# Fitting a nanobody to a LAGLIDADG homing endonuclease

The target, a LAGLIDADG homing endonuclease domain-containing protein: MRVSVSRIKIVIFCNEKLGLKTGNKVKQQVDIPNWIKGNLEFEKACMRGLMDTDGCVFHECHNIKGKKYCYPRLSFVTASIPLRNSVVGILQKLHLNPKIRGTNQRYVQIEEKEKIKEYFKLIGSSNPKHLNKLNF

The starting nanobody: QVQLVESGGGLVQAGGTLKLSCAASGSISSFYWVAWYRQAPGKQRELVASIYDNGNTDYADSVKGRFTISKDNAENTLYLRMNSLKPEDTAVYYCKALDLSYDDYYDYWGQGTQVTVSS

The site combines helical residues of the target, notably R84, N85, V88, G89, Q92 and K93, with loops around K37 and P98 and the strand residue I100. Numbering runs sequentially along each chain, without an antibody scheme.

All structures and outcomes here are predictions, with no affinity measurements behind them. Each design changed the nanobody in the incumbent, the best design up to that point.

## Design 1

The change was D to L at position 104, where the CDR3 aspartate only grazed the target's I100. Computed binding went down sharply, and no reliable pose emerged. So slight a contact doesn't explain that, though aspartate may help shape the loop.

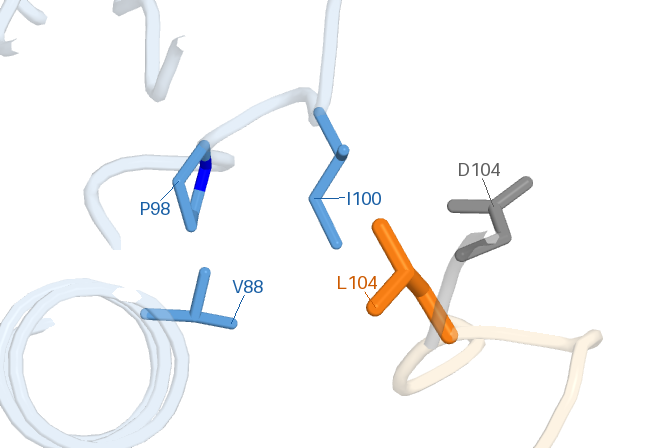
D to L at position 104, overlaid on the incumbent's pose near target V88, P98 and I100, with the old side chain gray, the new one orange and the target blue. In every panel, a dashed line is a polar contact in that particular model; the text counts only contacts that most of the models share.

## Design 2

CDR3 took Y to S at position 102 and D to N at position 107. The tyrosine had rested on target I81 and hydrogen-bonded through its backbone to R84, while the aspartate lay against target Q92.

The design ranked far worse and could not be placed confidently. Losing the ring is a plausible cause, but the changes weren't separated.

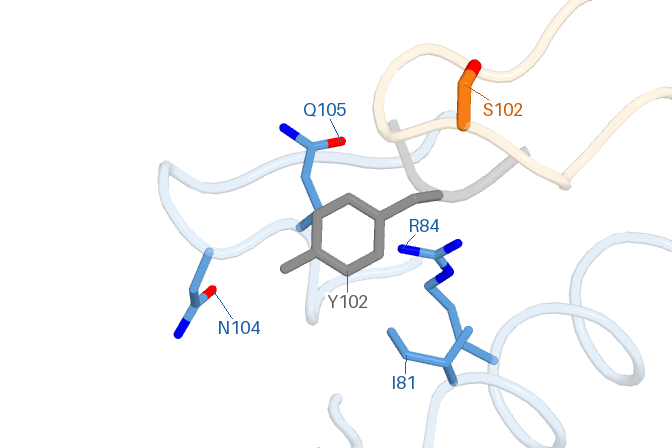
Y to S at position 102, with target I81, R84, N104 and Q105.

## Design 3

K to L at position 96 came with L to S at position 100. These CDR3 residues had, respectively, hydrogen-bonded to target Q92 and packed against target N85 and V88.

A large predicted loss followed. The new leucine made no stable contact, the serine kept only V88, and the pose shifted, costing the binder's Y32 and W33 their original hydrogen bonds. Giving up a hydrogen-bond donor and hydrophobic bulk together probably loosened the grip.

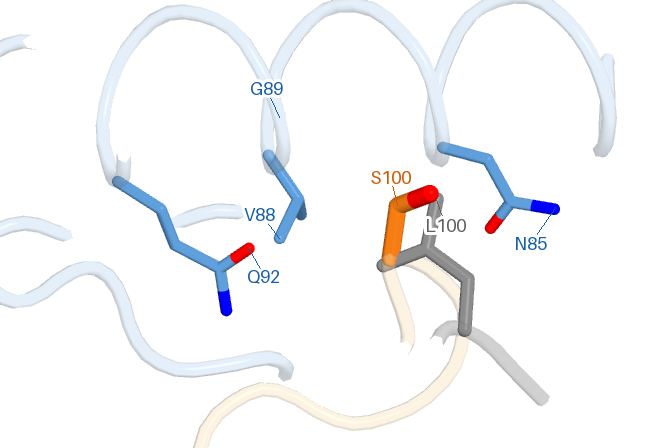
L to S at position 100, with target N85, V88, G89 and Q92.

## Design 4

This design combined Y to S at position 32, D to I at position 103 and D to H at position 107. In CDR1, Y32 had hydrogen-bonded to target S86 and covered G89. D103 had brushed the target's I100 and Q105, and D107 had touched its Q92.

It was expected to be a much weaker binder and had no dependable pose. Serine probably cannot match tyrosine's reach, although any of the changes could be responsible.

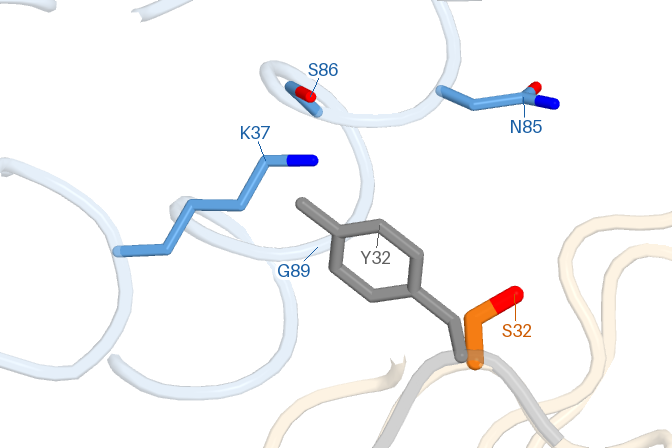
Y to S at position 32, overlaid on the incumbent's pose near target K37, N85, S86 and G89.

## Design 5

Next came Y to N at position 105. This CDR3 tyrosine had packed against the target's V88, Q92, P98 and I100, hydrogen-bonding to Q92 and the P98 backbone.

Computed binding fell steeply, leaving the pose uncertain. Asparagine can hydrogen-bond, but likely lacks the length and flat surface to span this partly hydrophobic patch.

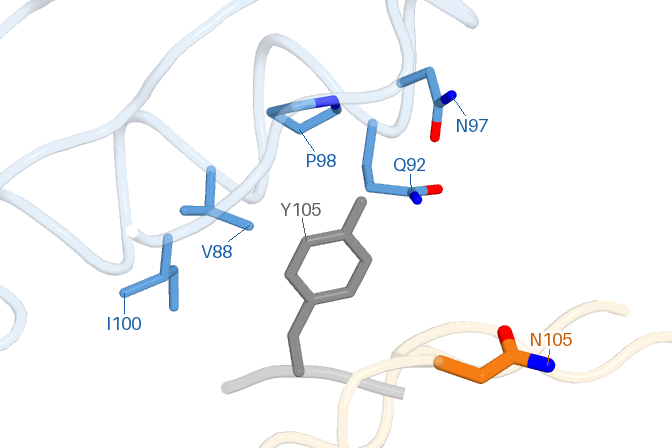
Y to N at position 105, overlaid on the incumbent's pose near target V88, Q92, N97, P98 and I100.

## Design 6

Y to L at position 32 was paired with L to F at position 100. The former residue had met target S86 and G89, the latter target N85 and V88.

The pair ranked much worse, with no convincing pose. Leucine cannot hydrogen-bond to S86 through its side chain, and phenylalanine may crowd the helix. Either could matter.

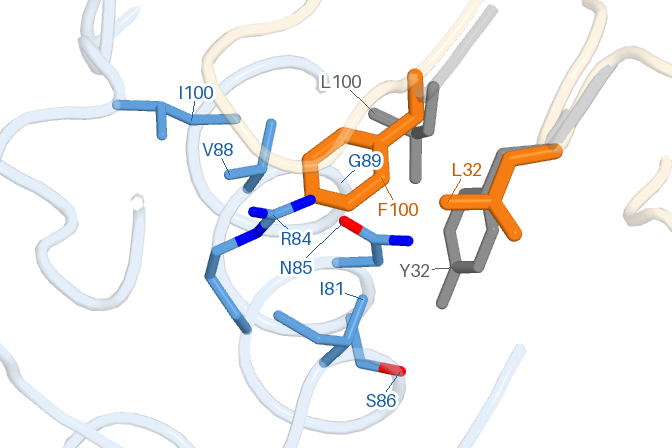
Y to L at position 32 and L to F at position 100, overlaid on the incumbent's pose near target R84, N85, S86, V88 and G89.

## Design 7

The changes were Y to E at position 102, which had contacted target I81 and R84, and D to L at position 107, beside target Q92.

This design was predicted to bind more weakly. Glutamate kept the backbone hydrogen bond to R84, and leucine still touched Q92, but the I81 contact vanished. As in design 2, the missing ring is a reasonable suspect.

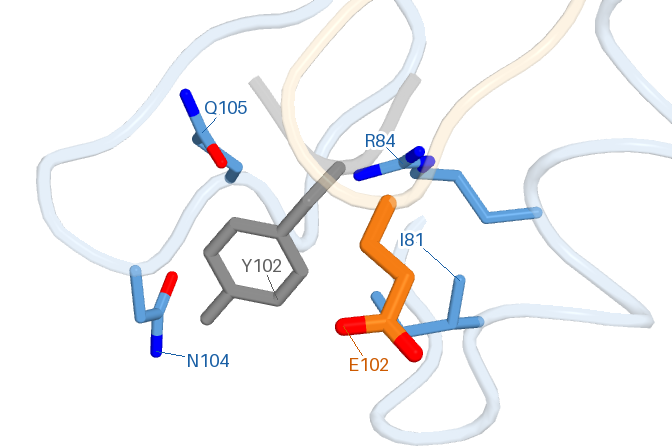
Y to E at position 102, with target I81, R84, N104 and Q105.

## Design 8

In CDR2, N to W at position 54 replaced a residue that just skimmed target N34 and K37. The predicted loss was large, and no trustworthy pose remained. Tryptophan may be too bulky here, or asparagine may support the loop's turn.

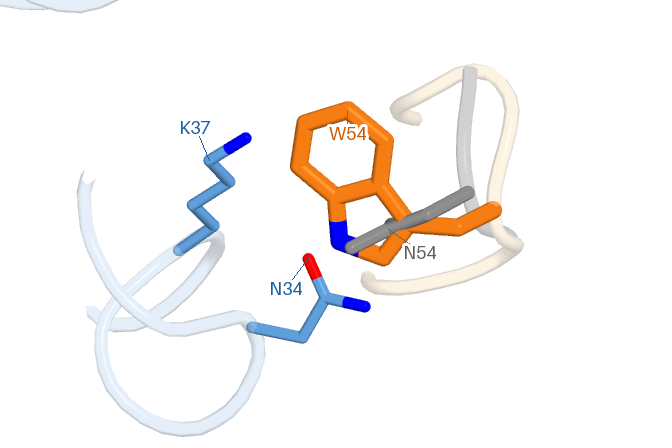
N to W at position 54, with target N34 and K37.

## Design 9

This design made N to G at position 56, L to I at position 100 and S to T at position 101. N56 had hydrogen-bonded to the target backbone at N34 and K37, L100 had packed on target N85 and V88, and the S101 backbone had bonded to target R84.

Computed binding went up, making this the incumbent. Glycine gave up the hydrogen bonds, while isoleucine and threonine preserved their predecessors' contacts. The binder's Y32 gained target N85, and its D107 eased off Q92. The two beta-branched side chains may steady CDR3, but neither was tested alone.

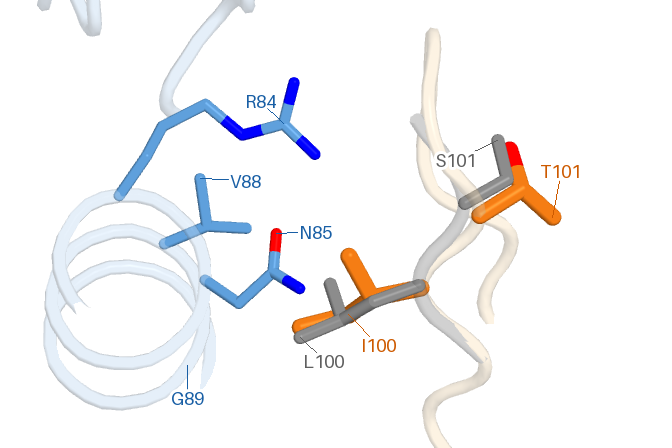
L to I at position 100 and S to T at position 101, with target R84, N85, V88 and G89.

## Design 10

D to R at position 99 reversed the charge of a CDR3 residue with no lasting target contact. The design ranked better and became the incumbent.

Arginine made no lasting contact either, although the binder's Y52 picked up packing against target K93. The contacts offer little explanation, and the effect may be indirect.

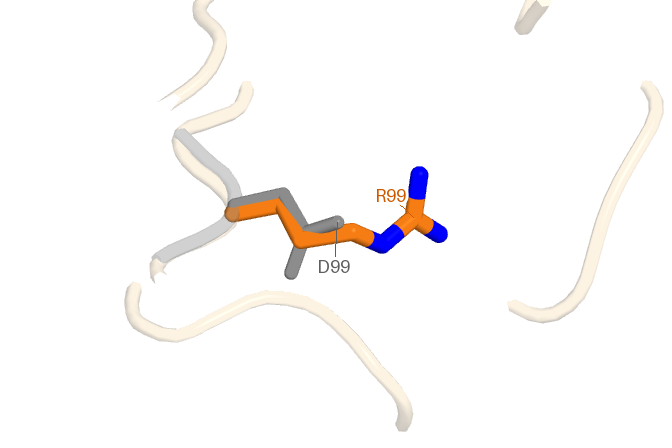
D to R at position 99, with no target residue close enough to draw.

## Design 11

CDR1 received W to Y at position 33. The tryptophan had hydrogen-bonded to the target's G89 backbone and leaned on Q92 and K93.

The variant was expected to be a far weaker binder. Tyrosine touched G89 and K93 but lost the hydrogen bond and Q92, and neighboring Y32 lost contacts too. Tryptophan's broad ring and precisely placed NH seem to matter beyond simply being aromatic.

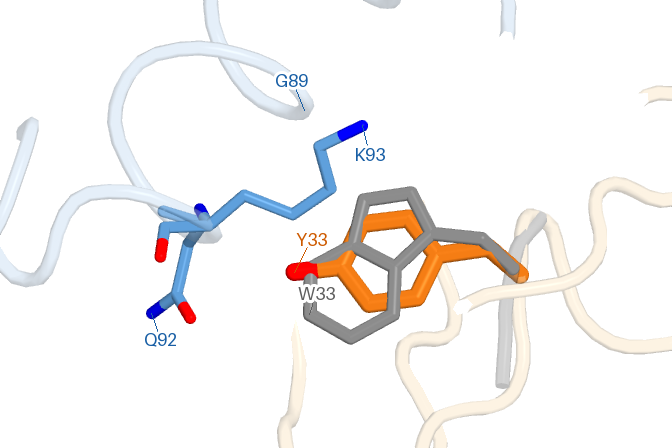
W to Y at position 33, with target G89, Q92 and K93.

## Design 12

W to S at position 33 joined D to I at position 58 and Y to L at position 105. Both aromatics had gripped the target around Q92. D58, in CDR2, had lain along target G38, N39 and L40, hydrogen-bonding to the L40 backbone.

Computed binding dropped heavily, without a credible pose. Designs 5 and 11 suggest that losing either aromatic could suffice, leaving isoleucine's effect unknown.

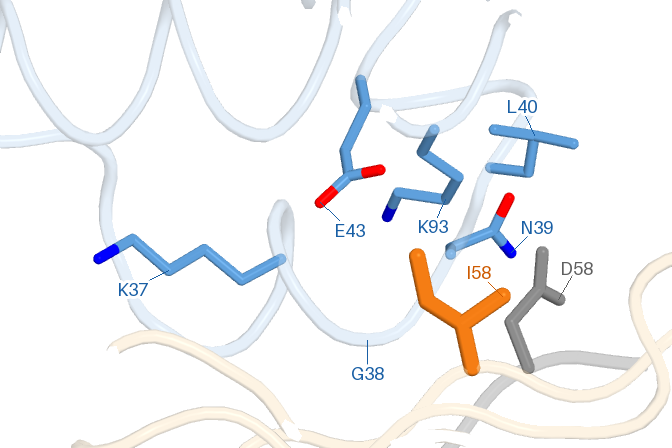
D to I at position 58, with target K37, G38, N39, L40, E43 and K93.

## Design 13

Here S to K at position 50 accompanied I to M at position 100 and D to E at position 103. The old residues had, in order, grazed target K93, packed on target N85 and V88, and touched target Q105.

The design ranked far worse, its placement unresolved. A lysine near target K93 could be repelled, though the other changes may share the blame.

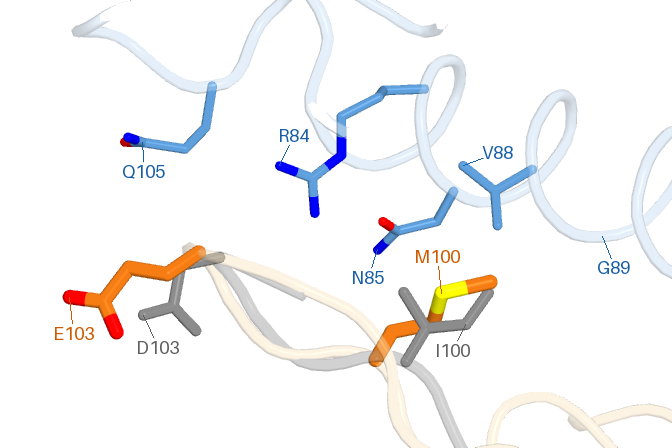
I to M at position 100 and D to E at position 103, with target R84, N85, V88, G89 and Q105.

## Design 14

D to T at position 107 altered a residue now only lightly touching target Q92. Computed binding held roughly level, and the incumbent stayed. Threonine packed against Q92, suggesting that this contact needs no negative charge.

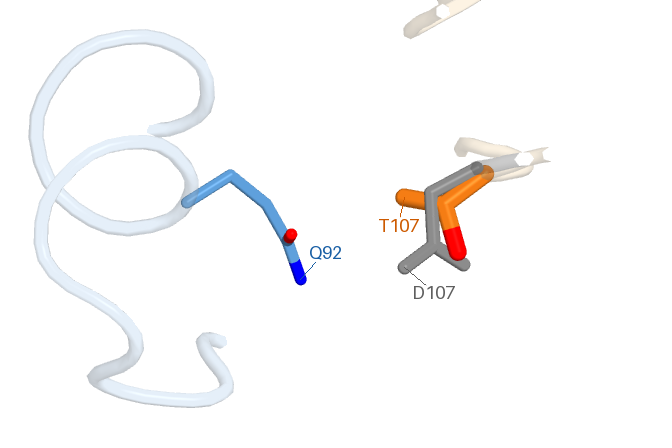
D to T at position 107, with target Q92.

## Design 15

CDR3 took D to I at positions 103 and 104, plus D to R at position 107. Those aspartates had touched the target's Q105 and skimmed its I100 and Q92, respectively.

The nanobody was predicted to bind much more weakly and found no clear pose. This echoed design 1, where position 104 also turned hydrophobic. Removing so much negative charge might also suit the target's nearby R84 poorly.

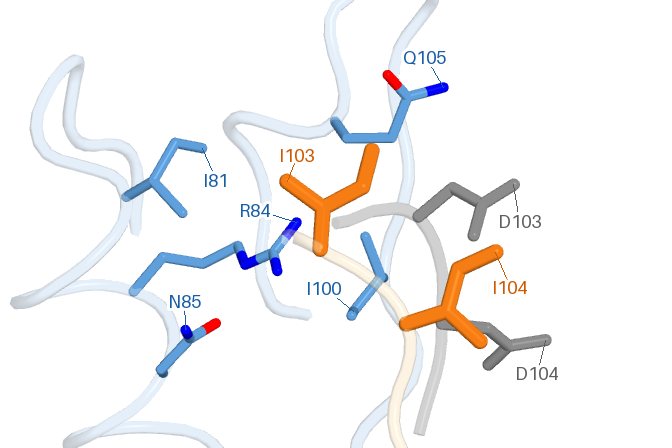
D to I at positions 103 and 104, overlaid on the incumbent's pose near target I81, R84, N85, I100 and Q105.

## Design 16

CDR2 received S to T at position 50, at the edge of target K93, and D to T at position 58, which had lined target G38 through L40.

The design ranked about the same and was not kept. T50 packed on target K93, while T58 retained only G38. New hydrogen bonds from the binder's Y105 to target N97 and D107 to target Q92 may have offset the lost contacts.

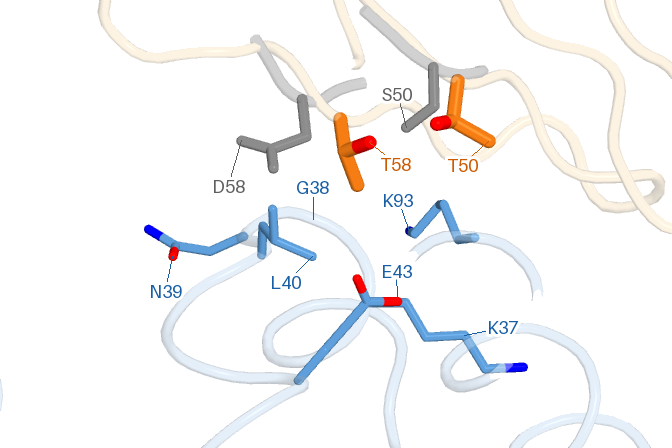
D to T at position 58 and S to T at position 50, with target K37, G38, N39, L40, E43 and K93.

## Design 17

D to N at position 53 came with G to N at position 56, both in CDR2. The aspartate had no persistent contact, and the glycine scarcely reached target G38.

The result was a predicted gain, and both changes were kept. N53 stayed clear of the target, while N56 restored the hydrogen bonds to the target backbone at N34 and K37. The binder's K96 also bonded to the target's Q92 backbone. The restored bonds plausibly helped, but position 53 may have contributed.

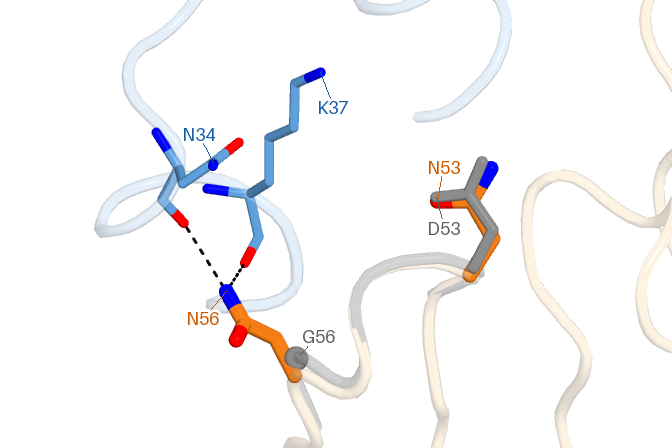
G to N at position 56 and D to N at position 53, with target N34 and K37.

## The final design

Design 17 was the best overall: QVQLVESGGGLVQAGGTLKLSCAASGSISSFYWVAWYRQAPGKQRELVASIYNNGNTDYADSVKGRFTISKDNAENTLYLRMNSLKPEDTAVYYCKALRITYDDYYDYWGQGTQVTVSS

It ranked far better than the start and had a confidently modelled interface. The net changes were D to N at position 53, D to R at position 99, L to I at position 100 and S to T at position 101.

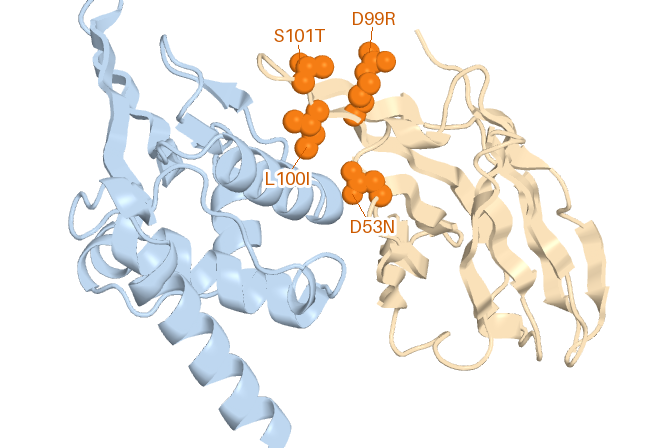
The final complex, with the target pale blue, the nanobody pale orange and the side chains that differ from the start as orange spheres.

## What this target wants

The predictions most clearly favor keeping the binder's W33 and Y105, large aromatics that both pack and hydrogen-bond around target G89, Q92 and P98. Combined changes also point to tyrosines at binder positions 32 and 102, lysine at 96, and a branched aliphatic side chain at 100 against target V88.

In CDR2, the best model used asparagine at 56 and aspartate at 58 to hydrogen-bond to the target backbone. Y52, which was never varied, bonded to target E43 and K93.

The models favored arginine at binder position 99 and tolerated threonine at 50, 58, 101 and 107. They argue against shrinking the interface aromatics, putting tryptophan at 54 or making 104 hydrophobic, even though those last two positions hardly touched the target.